Researcher: What surface of the target does this binder cover?

Modeller: A patch made mostly of loops, with a few helix residues, on a Gemmatimonadota bacterium protein described as a DSP-PTPase phosphatase fused to an NAD+ kinase domain. The structures and every shift in binding are computational predictions, with no measurement to confirm them.

Researcher: The target sequence, possibly just one domain, is: MSLLESIQGATNAALPLPWLATAGQPSAEMFTAAKASGVTAVIDLRDPMEPRSFDEAATLAELGIEYVNIPVNSGALSTELLERILAAVRAHADTPTILHCASANRVGGALIPYFIIDKGMDEQAAIDAAMAVGLRSAELMEWGLAYARAHG

The starting minibinder, 86 residues long, is: SPRRARVRRKSPAYYEIELEGSDEPITLTIAPDGIITPESEYGGYPANPPPGLTFDESIEYAVKWFLWDVGLIDDLDDVEAEVIDD

Folding the sequences together gives this model.
Amino acid sequence: MSLLESIQGATNAALPLPWLATAGQPSAEMFTAAKASGVTAVIDLRDPMEPRSFDEAATLAELGIEYVNIPVNSGALSTELLERILAAVRAHADTPTILHCASANRVGGALIPYFIIDKGMDEQAAIDAAMAVGLRSAELMEWGLAYARAHG
Amino acid sequence: SPRRARVRRKSPAYYEIELEGSDEPITLTIAPDGIITPESEYGGYPANPPPGLTFDESIEYAVKWFLWDVGLIDDLDDVEAEVIDD
């Protein structure tokens, strides 16, 4: 079972890089399949105050998968937050990793600077890739683009 | 001033969300175990609201997070959600 197949069915499941699967909220059963497919880390951009359907940290701990929670909410789209997300993505590069939020909208925004700075995409290509991941929000798009323009 | 999101109770398990200025069809269902699931063409996800809320407050809370998460509002404070009876 491939990395992408393990989370097929999660909202906006995609594979923007060979080692990085992205989606909205995977189920606990999908995380079991992801472990069997070689996933070693999950980066969760949900806020602790966000509604939750199961204890993801406990589920992943039982599976032996590293869990990293970097909360993204409407009041905190800062440069420093994006730097934390990028650091986490970079730290797991080339190892099978899942990056998710509730619907992949936040994931899409956060990946714009990774696509530009780390992967060398031009802005339009990065926007297209982020939208394919699930980006819809103008504010999340601008958050990612503004960072890339200032640091790229 | 915040936009209104009127969350119209159609039945104990089914609600329709009317966001001011939007014609996107948004529904919300409540599972037998209490899980609240708003959904639209942009996605949906099941949720448990935090403890300490009334039933209607739990629905209003889930609706605000959903609207922000799917990009229909820019900030949680941009909307006031209110459950109303059909």

Call the best design so far the template. What does Ala62Leu/Asp75Ser do to the starting binder?

Modeller: It is predicted to bind far more tightly and becomes the template. In the binder's helix, Ala62 only grazes target Pro51, whereas leucine packs against it, plausibly burying more nonpolar surface. Loop residue 75 loses most of its contact with target Ser74. Elsewhere, binder Asn48 gains a hydrogen bond to the backbone of target Ser53, while binder Trp68 leaves target Val72 and binder Leu76 loses its backbone bond to target Ser74. Neither mutation can be credited alone.

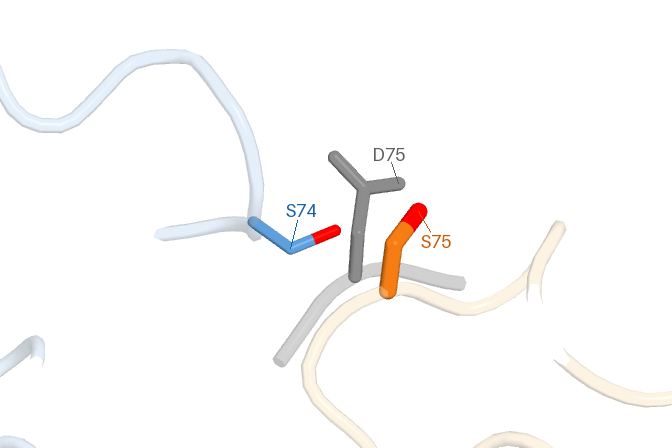
Binder Asp75Ser beside target Ser74, with the old side chain gray, the new one orange and the target blue. The close-ups each come from a single predicted structure, whose polar contacts are dashed; the description keeps to bonds found in a majority of the models.

Researcher: What about Tyr42Met, in a binder loop?

Modeller: It scores far below the template. Tyr42 lies against target Arg136 and hydrogen-bonds to it. Methionine has neither the flat ring nor the hydroxyl that suit an arginine. That explanation is an inference, because the variant has no reliable modelled placement.

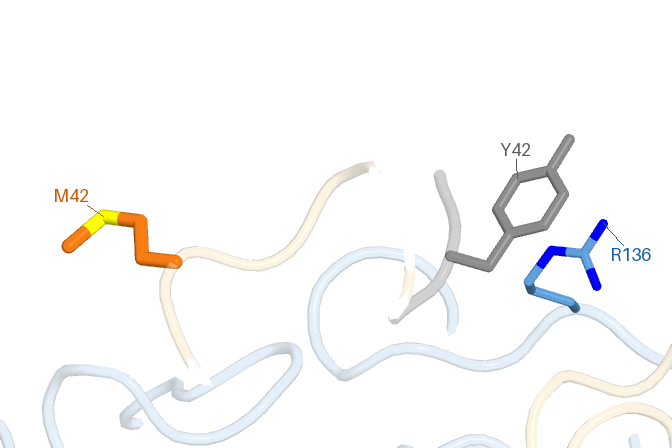
Tyr42Met near target Arg136, with the variant laid onto the template's pose.

Researcher: And Asn48Tyr/Trp68Asn?

Modeller: That pair is expected to reduce affinity sharply. In the template, loop residue Asn48 hydrogen-bonds to the backbone of target Arg52 and Ser53, and helix residue Trp68 rests on target Asn73, Ser74 and Arg106. The new contacts are uncertain. Tyrosine may be too bulky for the first site, or asparagine too small for the second.

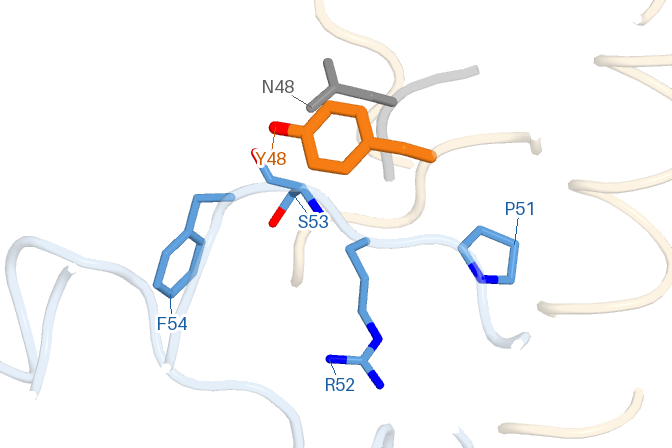
Asn48Tyr superimposed on the template's pose, with target Pro51, Arg52, Ser53 and Phe54.

Researcher: How does Tyr42Asp/Asp74Thr fare?

Modeller: It is a much poorer predicted binder, with no dependable pose. Threonine removes a negative loop charge near target Glu139, which might ease repulsion, but aspartate takes away the ring that meets target Arg136. Offering that arginine an opposite charge is apparently not enough in this combination.

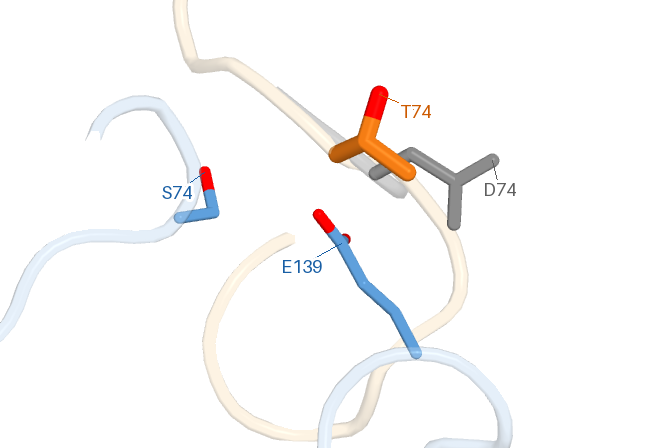
Asp74Thr with target Ser74 and Glu139.

Researcher: What happens with Tyr42Ala alone?

Modeller: Binding is predicted to be far weaker, and the complex is uncertain. Alanine leaves only a methyl group where the ring lies against target Arg136. Such a small residue is unlikely to clash, which suggests that losing tyrosine's contacts is itself the problem.

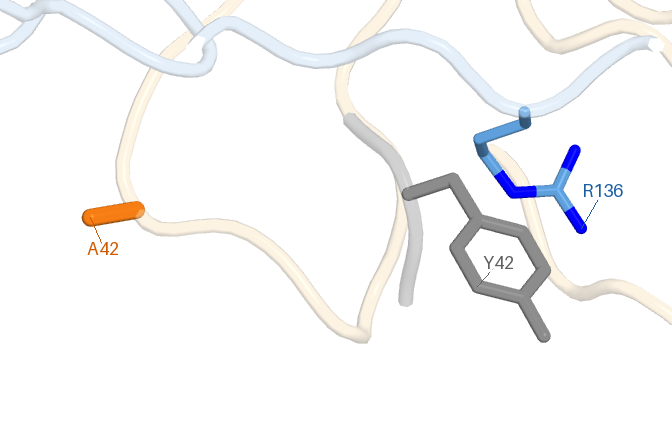
Tyr42Ala and target Arg136, overlaid on the template's pose.

Researcher: And Trp68Arg, in the helix?

Modeller: It scores far below the template and cannot be placed with confidence. Tryptophan spreads a broad ring over target Asn73, Ser74 and Arg106. Arginine gives up that surface and could repel Arg106. Lost ring packing would also fit the earlier variant carrying asparagine here.

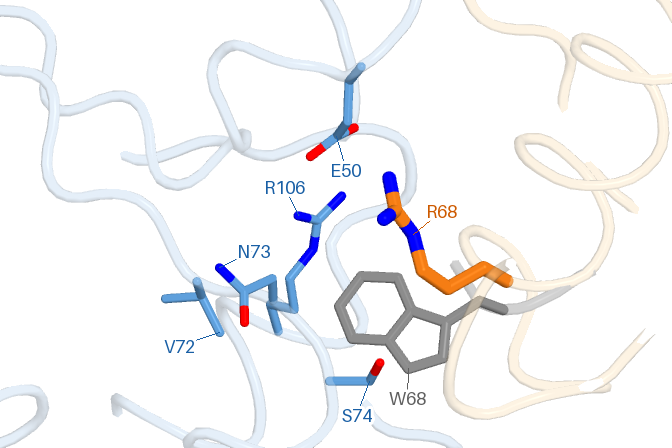
Trp68Arg in the template's pose, among target Glu50, Val72, Asn73, Ser74 and Arg106.

Researcher: What does Gly71Arg do?

Modeller: It is expected to reduce affinity greatly. Gly71, in the loop after the binder's helix, just brushes target Asn105 and Ser137. No trustworthy pose emerges for arginine, but a long side chain may not fit there, or the loop may need a backbone shape that favors glycine.

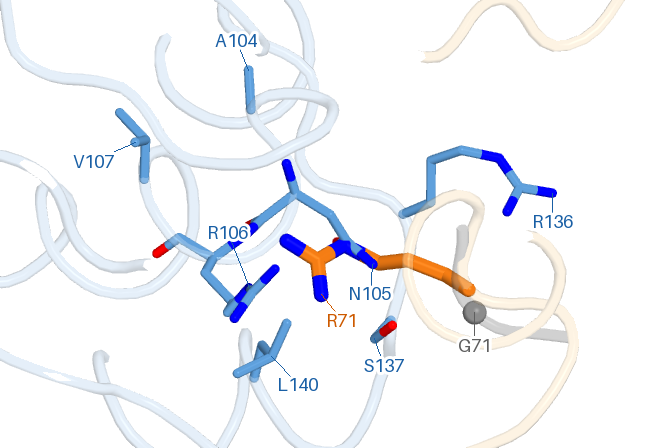
Gly71Arg laid onto the template's pose, with target residues including Asn105, Arg106, Arg136 and Ser137.

Researcher: How about Asp69Tyr?

Modeller: This variant is predicted to bind far more weakly. Near the end of the binder's helix, Asp69 touches target Ala102, hydrogen-bonds with Ser103 and Asn105, and forms a salt bridge with Arg106. A compact carboxylate suits that cluster of donors and positive charge. Tyrosine is large and neutral and probably disrupts it, though its own contacts are unresolved.

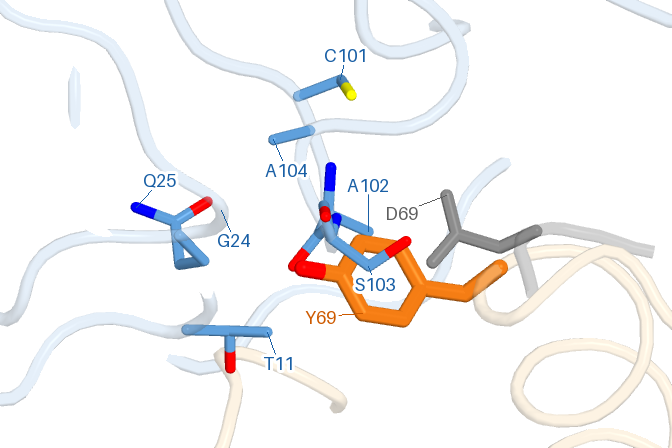
Asp69Tyr overlaid on the template's pose, with target residues including Gln25, Cys101, Ala102 and Ser103.

Researcher: And Tyr42Gln/Val70Tyr?

Modeller: It is a far poorer predicted binder, without a convincing arrangement on the target. Both original residues engage target Arg136, Tyr42 from its loop and Val70 through a backbone hydrogen bond from the helix. Glutamine can hydrogen-bond but lacks a ring, like the other replacements at 42. Added bulk at 70 may contribute too.

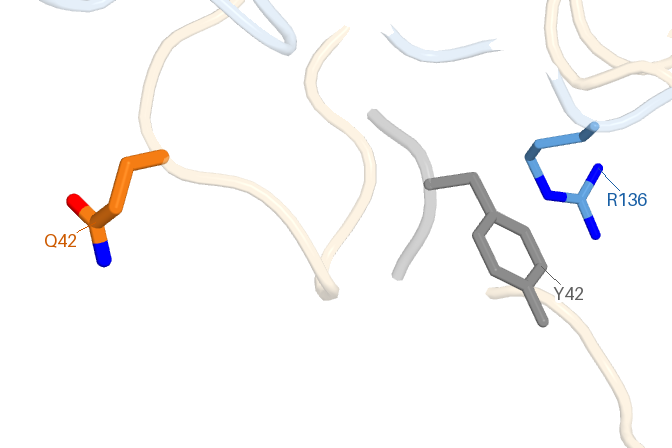
Tyr42Gln beside target Arg136, superimposed on the template's pose.

Researcher: What comes of Leu62Val/Asp69Glu/Asp74Leu?

Modeller: It scores below the template. Valine still packs against target Pro51. Glutamate keeps the salt bridge to target Arg106 and bonds to Ser103 and Asn105, and adds a backbone bond to Arg136, but its charge lies close to target Glu50. Leucine at 74 removes the like charge near target Glu139 and makes only glancing contact. Repulsion at 69 or the smaller side chain at 62 could be responsible, but the effects cannot be separated.

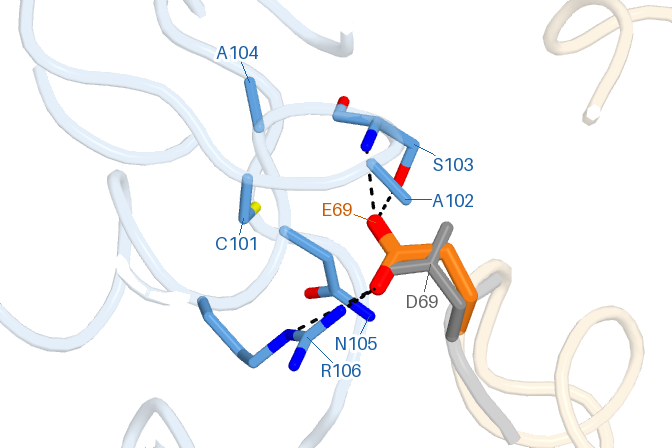
Asp69Glu with target Cys101 through Arg106.

Researcher: What about Leu72Phe, in the loop after the helix?

Modeller: It is expected to enhance affinity, and the variant becomes the template. Neither leucine nor phenylalanine keeps a consistent contact with the target, so the contacts do not explain the gain.

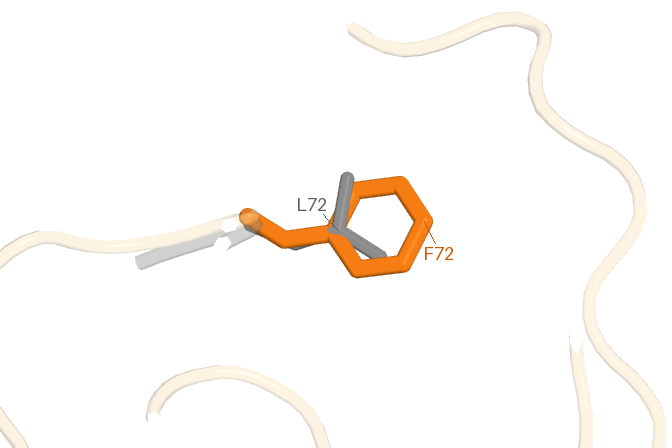
Leu72Phe, with no target residue close enough to be drawn.

Researcher: How does Ile35Tyr/Leu62Lys compare?

Modeller: It is predicted to bind much more weakly than the new template, and its placement is unreliable. Ile35, on a binder strand, lightly touches target Ser53, while binder Leu62 sits against target Pro51. Lysine would bring a charge to that nonpolar contact, and tyrosine may crowd the serine. Either could account for the drop.

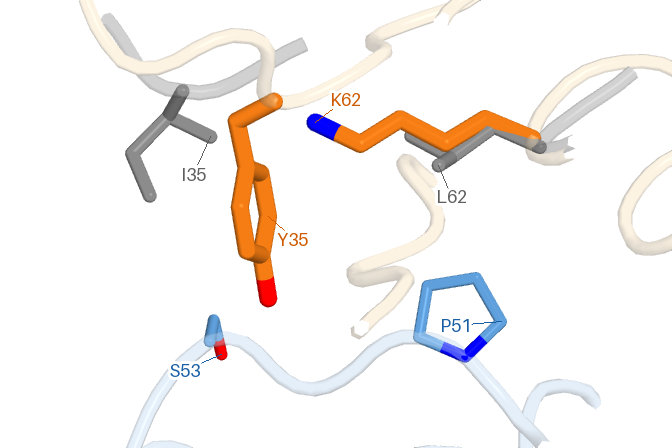
Ile35Tyr/Leu62Lys laid onto the template's pose, with target Pro51 and Ser53.

Researcher: And Gly44Val/Leu62Ile/Lys64Ala?

Modeller: This is a better predicted binder, so all three mutations carry forward. At strand position 44, valine keeps glycine's faint contact with target Thr11 and also brushes Ala102. Isoleucine preserves the packing on target Pro51, and helix position 64 has no lasting target contact before or after. Binder Tyr45 gains packing against target Glu50. Valine may steady the strand, as branched side chains often do, but no variant tests it alone.

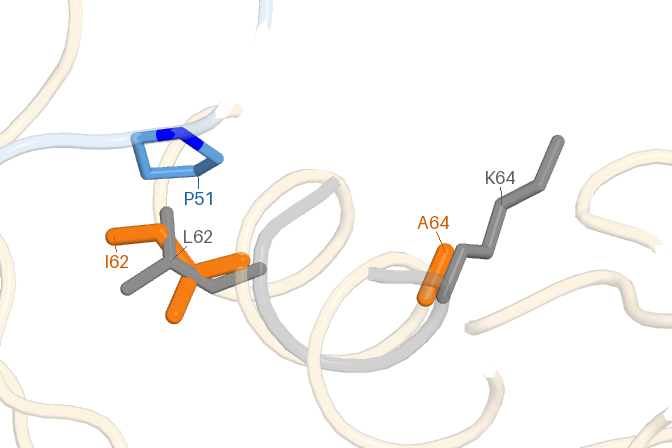
Leu62Ile and Lys64Ala, shown with target Pro51.

Researcher: What does Tyr61Gln do in the helix?

Modeller: It scores far below the template. Tyr61 hydrogen-bonds to the backbone of target Met49 and leans on Pro51. Glutamine's contacts cannot be assigned reliably, but it probably lacks the reach and the ring to do both jobs.

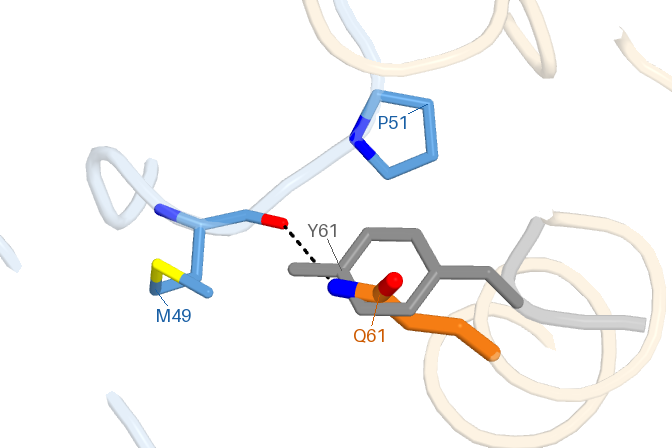
Tyr61Gln with target Met49 and Pro51.

Researcher: How about Glu24Asp/Pro38Val?

Modeller: The variant is predicted to bind more tightly and takes over as the template. Neither loop position 24 nor strand position 38 holds a target contact, before or after. However, binder Val44 gains a backbone hydrogen bond to target Thr11, and binder Tyr45 trades its contacts with target Glu50 for packing on Gln25 and a hydrogen bond to Arg46. Replacing proline may let the strands settle differently, although either mutation could contribute.

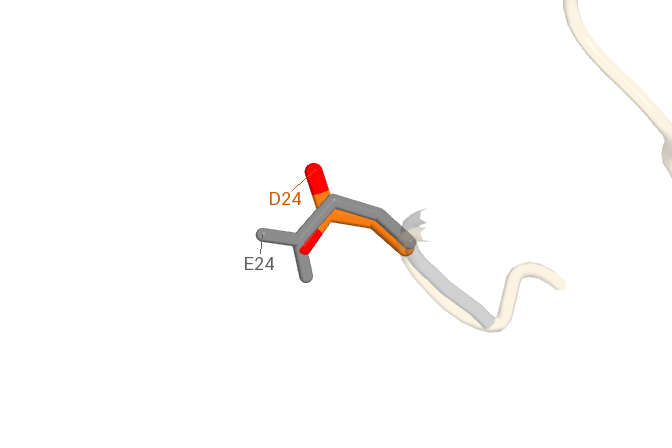
Glu24Asp, with no target residue near enough to appear.

Researcher: And Asp74Glu?

Modeller: It scores about level with the template, which is retained. Both side chains put a negative charge near target Glu139, so the extra length appears to change little.

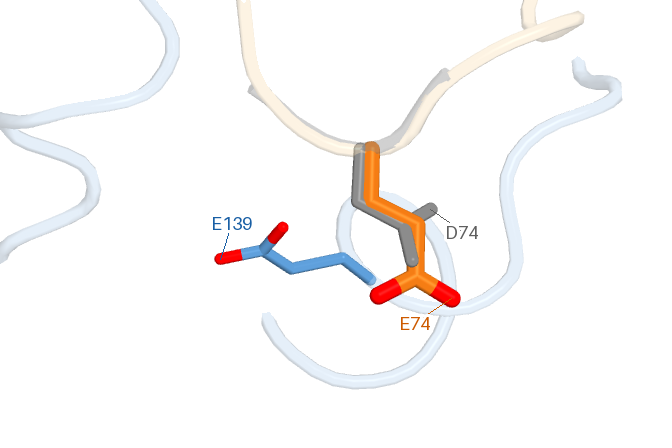
Asp74Glu beside target Glu139.

Researcher: Which design comes out best overall?

Modeller: The one carrying Glu24Asp/Pro38Val/Gly44Val/Ala62Ile/Lys64Ala/Leu72Phe/Asp75Ser. It is a far better predicted binder than the start, with a confidently modelled interface. Its sequence is: SPRRARVRRKSPAYYEIELEGSDDPITLTIAPDGIITVESEYGVYPANPPPGLTFDESIEYIVAWFLWDVGFIDSLDDVEAEVIDD

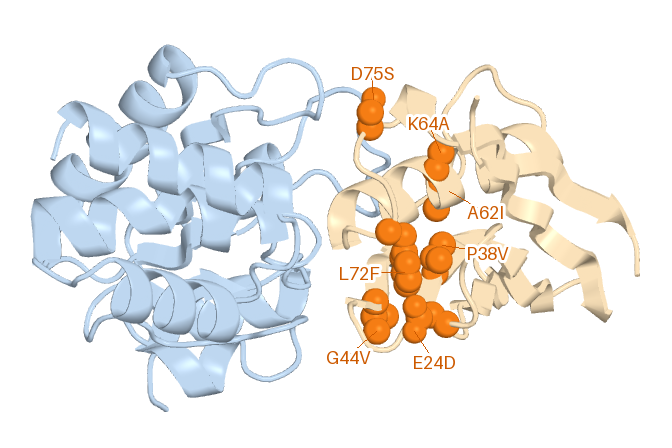
The final complex, with the target pale blue, the binder pale orange and side chains that differ from the start as orange spheres.

Researcher: So what does this target want from a binder?

Modeller: The predictions favor aromatic and nonpolar side chains around target Pro51, supplied by binder Tyr45, Ala47, Tyr61, Trp65 and leucine or isoleucine at 62, though 45, 47 and 65 are never varied. They favor aspartate at binder position 69 for target Ser103, Asn105 and Arg106, tryptophan at 68 over target Asn73 and Ser74, and tyrosine at 42 against target Arg136. Backbone hydrogen bonds from binder Val44, Asn48 and Val70 round out the interface.

They disfavor stripping the rings from binder positions 42, 61 and 68, putting a bulky neutral residue at 69, or replacing Gly71 with arginine. A charge at 62 and extra bulk at 35, 48 or 70 are also suspect, but appear only in combinations. With the main contacts preserved, positions that do not directly grip the target are worth exploring, since phenylalanine at 72 improves predicted affinity on its own.